The target, an integrase from Pseudomonadota (possibly just one domain of it): MTSLVSLRGEDDTLWAVIATAGRKSRVANVYRSRADALQDSAWRAQQVSAYEDWLRRSRQPVPHYSVAPIRRADLPKKWSPLPALGFLRGQFI

The starting minibinder, 77 residues long: MELKEMIKELKKALKRLDDKEARRIVKRMIRWAKRNEGSMSEERREELAIHFKTMLEQLKKGNSKMADDILDEIISQ

The site comprised the target's helical residues W43, Q46, Q47, A50, Y51, W54, L88 and R89, plus loop residues A84 and L85. The binder faced it with helices 3 and 4. Nothing was measured in a lab, so every structure and outcome here is a prediction. Each candidate was built on the best design so far, called the template, and compared with it.

With T54S and M66Q, binding was predicted to be poorer. The binder's T54 (helix 3) had rested against the target's A50 and Y51, and its M66 (helix 4) against the target's Q46 and Q47. Both changes reduced nonpolar surface, a plausible cost, but the candidate could not be placed reliably.

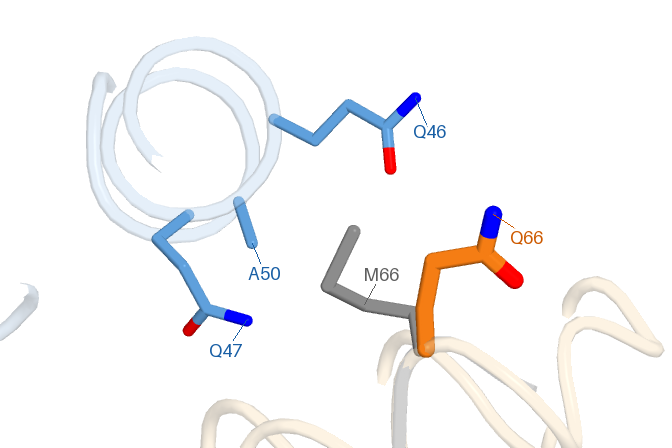
M66Q overlaid on the template's pose near target Q46, Q47 and A50, with the old side chain gray, the new one orange and target residues blue. Dashes in these pictures mark polar contacts in a single prediction; the text follows the consensus of the predictions, so the two can differ.

Predicted binding by the I70V and E73N candidate trailed the template's. On helix 4, I70 had only grazed the target's Y51 and L85, while E73 lay against that same leucine. Shorter side chains may have fallen out of reach, though no dependable pose emerged to show it.

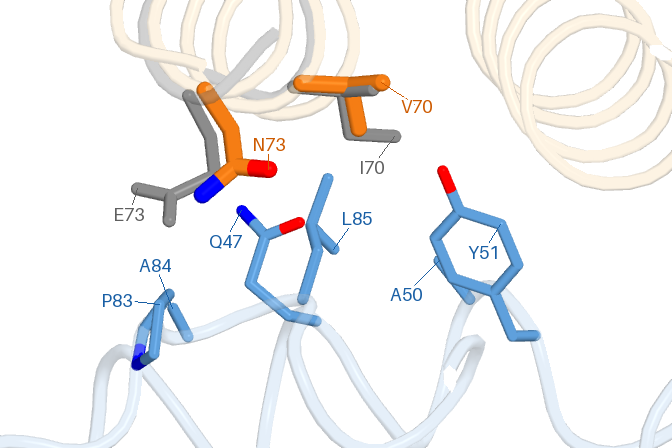
I70V and E73N overlaid on the template's pose, with target residues including Y51, A84 and L85.

The modelled interaction suffered with H51F. This helix 3 histidine had hydrogen-bonded to the target's Y51 and leaned on both that ring and L88. The new arrangement was uncertain, but phenylalanine stays aromatic while giving up the ring nitrogens, so the hydrogen bond probably mattered.

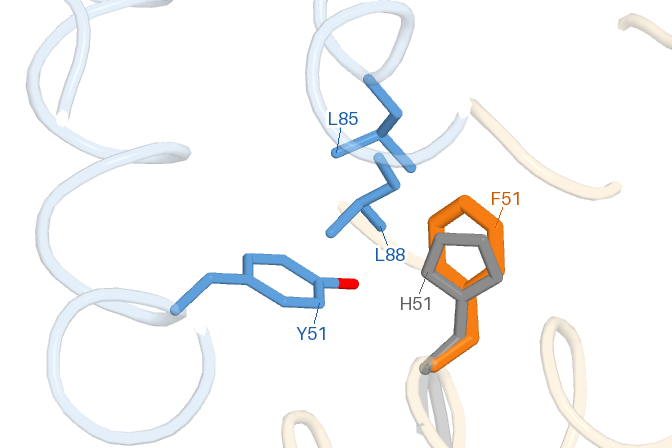
H51F overlaid on the template's pose beside target Y51, L85 and L88.

For E47Q with M66N, weaker binding was computed. The binder's E47 (helix 3) had formed a salt bridge with the target's R89, which needs the charge that glutamine lacks. Asparagine was also a short, polar substitute for methionine against the target's Q46 and Q47. Either could have been responsible, and no clear pose was found.

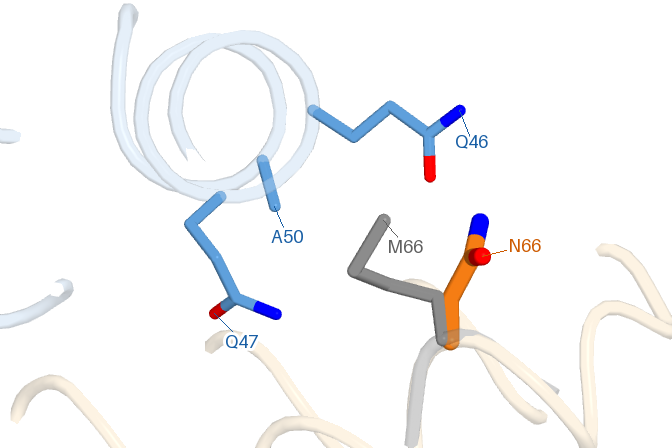
M66N overlaid on the template's pose near target Q46, Q47 and A50.

Q58L was expected to weaken binding. The helix 3 glutamine had sat against the target's A50, seemingly a reasonable partner for leucine. The candidate had no trustworthy placement, and that contact did not explain the result.

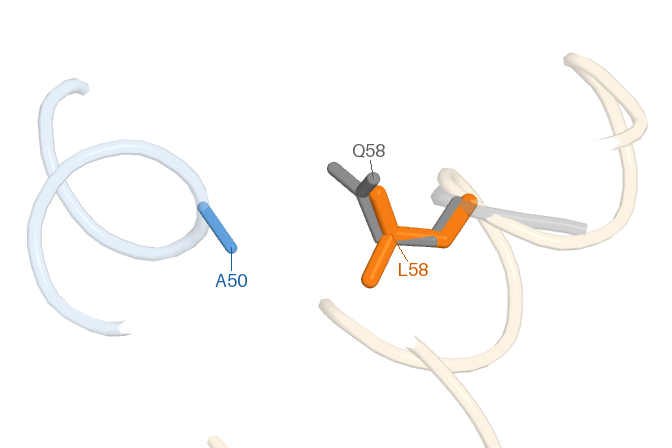
Q58L overlaid on the template's pose next to target A50.

For R44K with D69N, predicted binding was lower. The binder's R44 (helix 3) had been close to the target's likewise positive R89, and lysine would preserve any repulsion. D69 (helix 4) had touched the target's W43, and asparagine removed its charge while staying small and polar. With the pose unresolved, the cause stayed open.

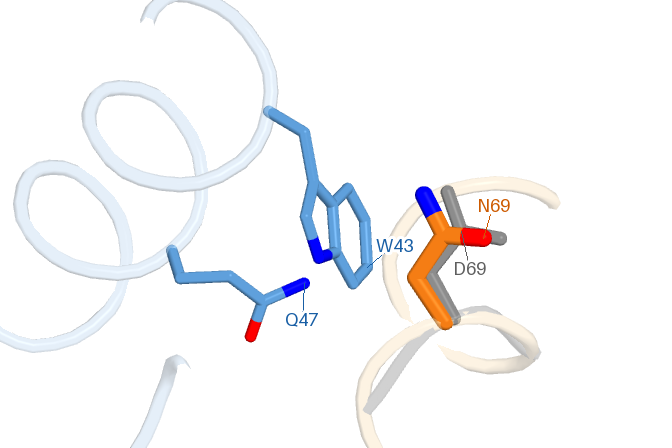
D69N overlaid on the template's pose beside target W43 and Q47.

With H51I and T54I, binding looked poorer in the prediction, and no reliable pose formed. Isoleucine at binder position 51, like phenylalanine, could not hydrogen-bond to the target's Y51. That was a likely cost, but the extra bulk at position 54, by the target's A50 and Y51, could not be judged separately.

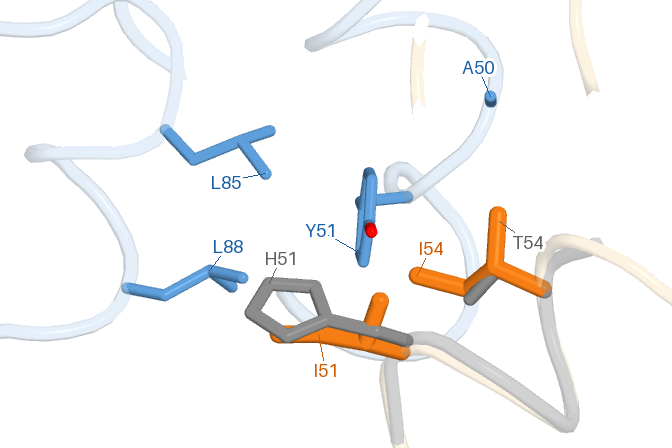
H51I and T54I overlaid on the template's pose near target A50, Y51, L85 and L88.

Predicted binding by the E46D and K65R candidate surpassed the template's. Neither E46 (helix 3) nor K65 (helix 4) had held a steady contact. D46 still had none, but R65 lay against the target's W43, and arginine's flat, charged tip suits an aromatic ring. The binder's D69 also gained hydrogen bonds to the target's W43 and Q47, although its K53 came near the target's like-charged R57. Both changes entered the template.

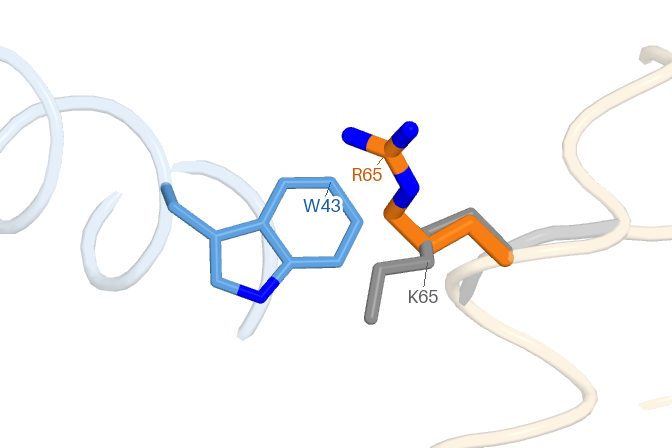
K65R beside target W43, with the old binder overlaid on the new pose.

The modelled interaction benefited from T54I with E73L. The binder's I54 kept threonine's partners, the target's A50 and Y51, while offering more hydrocarbon. L73 gave up a salt bridge that E73 had by then formed with the target's R89, and nestled against L85, L88 and R89 instead. Elsewhere, the K53 charge pairing disappeared, as did binder I50's contact with target Y51 and binder D69's hydrogen bond to target Q47. Better nonpolar packing probably outweighed the losses. Both changes were kept, and neither could be credited alone.

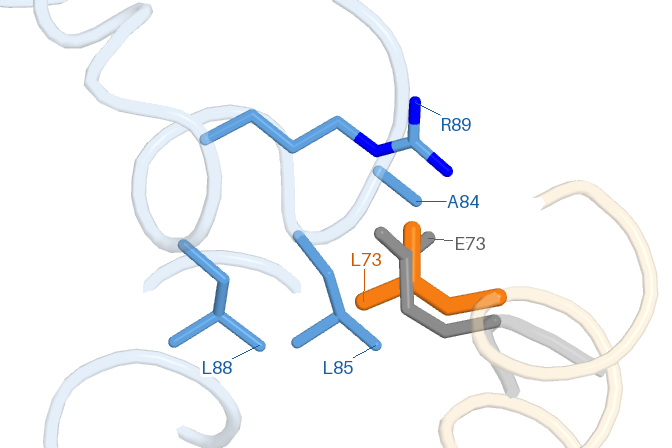
E73L among target A84, L85, L88 and R89.

For E47N with I70F, the computed result was weaker binding. The binder's E47 no longer had a steady partner, whereas N47 touched the target's F92. F70 met the target's L85 and L88 rather than Y51, and the pose shifted. The binder's M66 left target W43 and Q46 for Y51, and its D69 reached target L85. The bulky ring may have pushed helix 4 out of position.

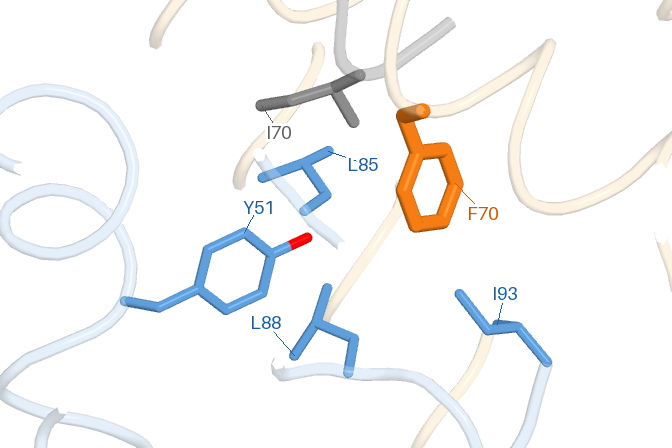
I70F with target Y51, L85, L88 and I93.

M66Q with Q77L was predicted to weaken binding sharply, and left no credible pose. The binder's M66 had been spanning the target's W43, Q46 and Q47, and its terminal Q77 had rested on the target's R89. This fitted a preference for nonpolar side chains at position 66, though polar ones were only ever tried alongside another change.

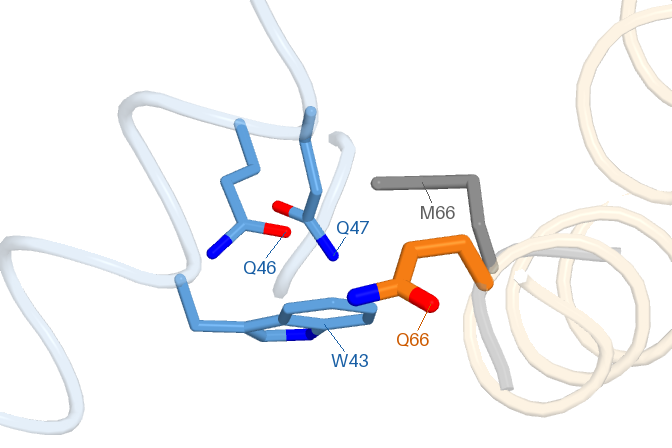
M66Q overlaid on the template's pose near target W43, Q46 and Q47.

For R65K, modelled binding was lower. The binder's arginine had lain on the target's W43, and lysine found no steady partner. Since the charge was unchanged, this single reversal pointed to arginine's shape and reach, and suggested that K65R had contributed to the earlier gain.

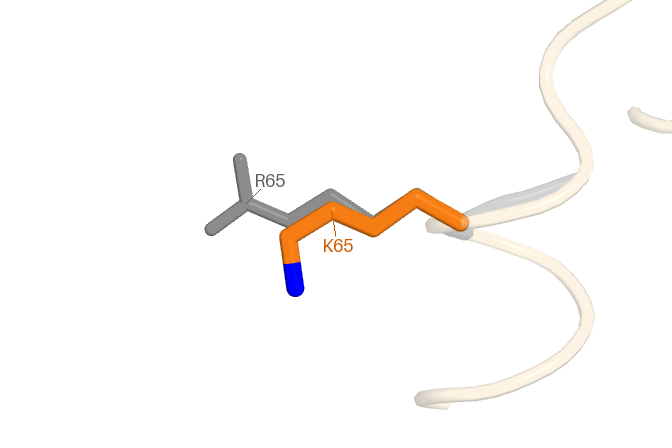
R65K, with the old binder overlaid on the new pose and no target residue close enough to draw.

When Q58L was made on the current template, binding was predicted to be far poorer. Glutamine had still been touching the target's A50, and leucine again gave no reliable pose. Its branching or lack of polarity may have fitted badly, but the contacts offered no explanation.

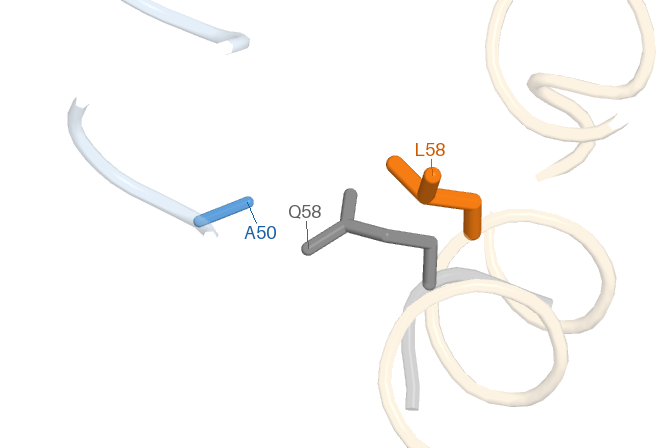
Q58L next to target A50.

Predicted binding by the D69L candidate far surpassed the template's. The binder's aspartate had touched and hydrogen-bonded to the target's W43. Leucine gave up that bond but fitted among the target's W43, Q47, A84 and L85, linking helix and loop. It probably filled a largely nonpolar patch where burying a charge was costly. This became the template.

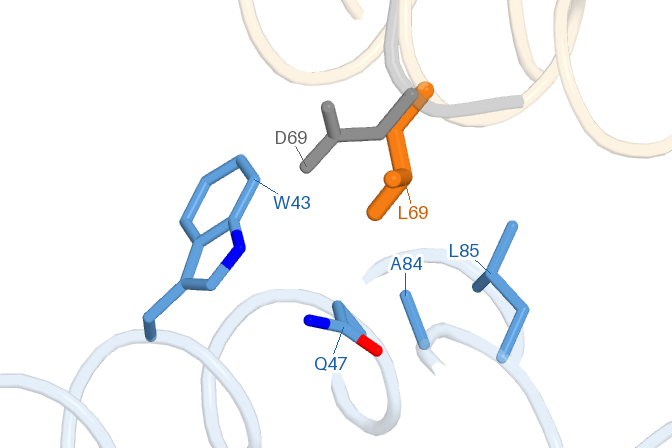
D69L among target W43, Q47, A84 and L85.

The modelled interaction was essentially unaffected by M66L. Leucine kept methionine's contacts with the target's W43 and Q47 but lost Q46, which instead hydrogen-bonded to the binder's N63. The binder's L73 also regained a lapsed contact with the target's L88. Another medium-sized hydrophobic residue apparently served about as well, and the template retained M66.

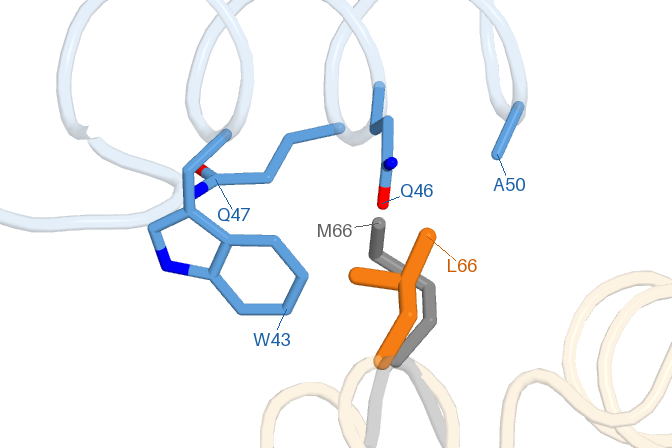
M66L near target W43, Q46, Q47 and A50.

For I50V with L73I, weaker binding was computed. On helix 3, V50 still touched the target's W54, with one carbon fewer. I73 kept the target's L85 but traded R89 for L88. Reduced coverage of the tryptophan or isoleucine's different branching could each have accounted for the drop.

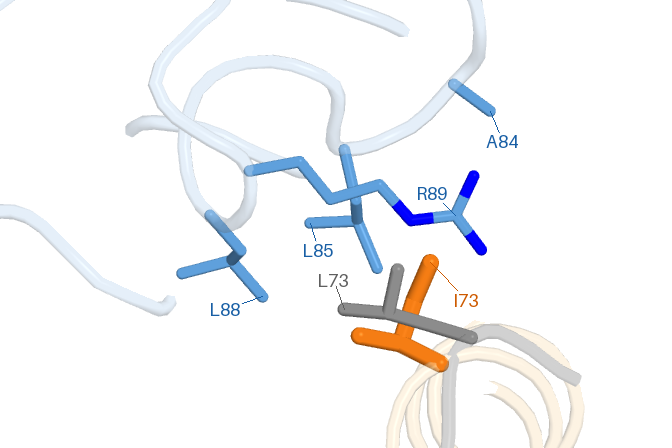
L73I with target A84, L85, L88 and R89.

The best design was therefore the D69L candidate, carrying E46D, T54I, K65R, D69L and E73L. It had a confidently modelled interface and was predicted to bind far better than the start.

Its sequence: MELKEMIKELKKALKRLDDKEARRIVKRMIRWAKRNEGSMSEERRDELAIHFKIMLEQLKKGNSRMADLILDLIISQ

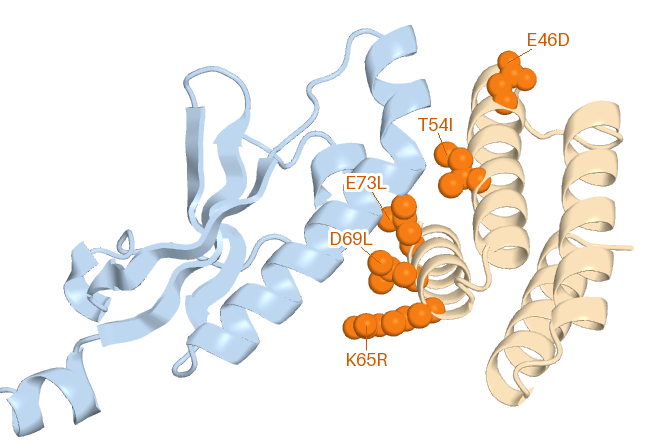
The final complex, with the target pale blue, the binder pale orange and the side chains that differ from the start as orange spheres.

Overall, the predictions favored a mostly nonpolar helix 4. The clearest gain came from leucine at binder position 69, between the target's W43 and its A84 and L85 loop. They also favored arginine over lysine at 65, against the target's W43, and methionine or leucine at 66, against its W43 and Q47. Evidence from paired changes supported isoleucine at 70, on the target's Y51, and leucine at 73, on its L85 and R89. The binder's S76 supplied a hydrogen bond to that arginine but was never varied.

On helix 3, the predictions favored histidine at 51, hydrogen-bonded to the target's Y51, and glutamine at 58, beside its A50. Paired changes pointed to isoleucine at 50, on the target's W54, and at 54, on its A50 and Y51. The clearest things to avoid were phenylalanine at 51, leucine at 58 and lysine at 65. More tentatively, the predictions also argued against polar residues at 66, a bulky ring at 70 and smaller side chains at 50, 54 or 70.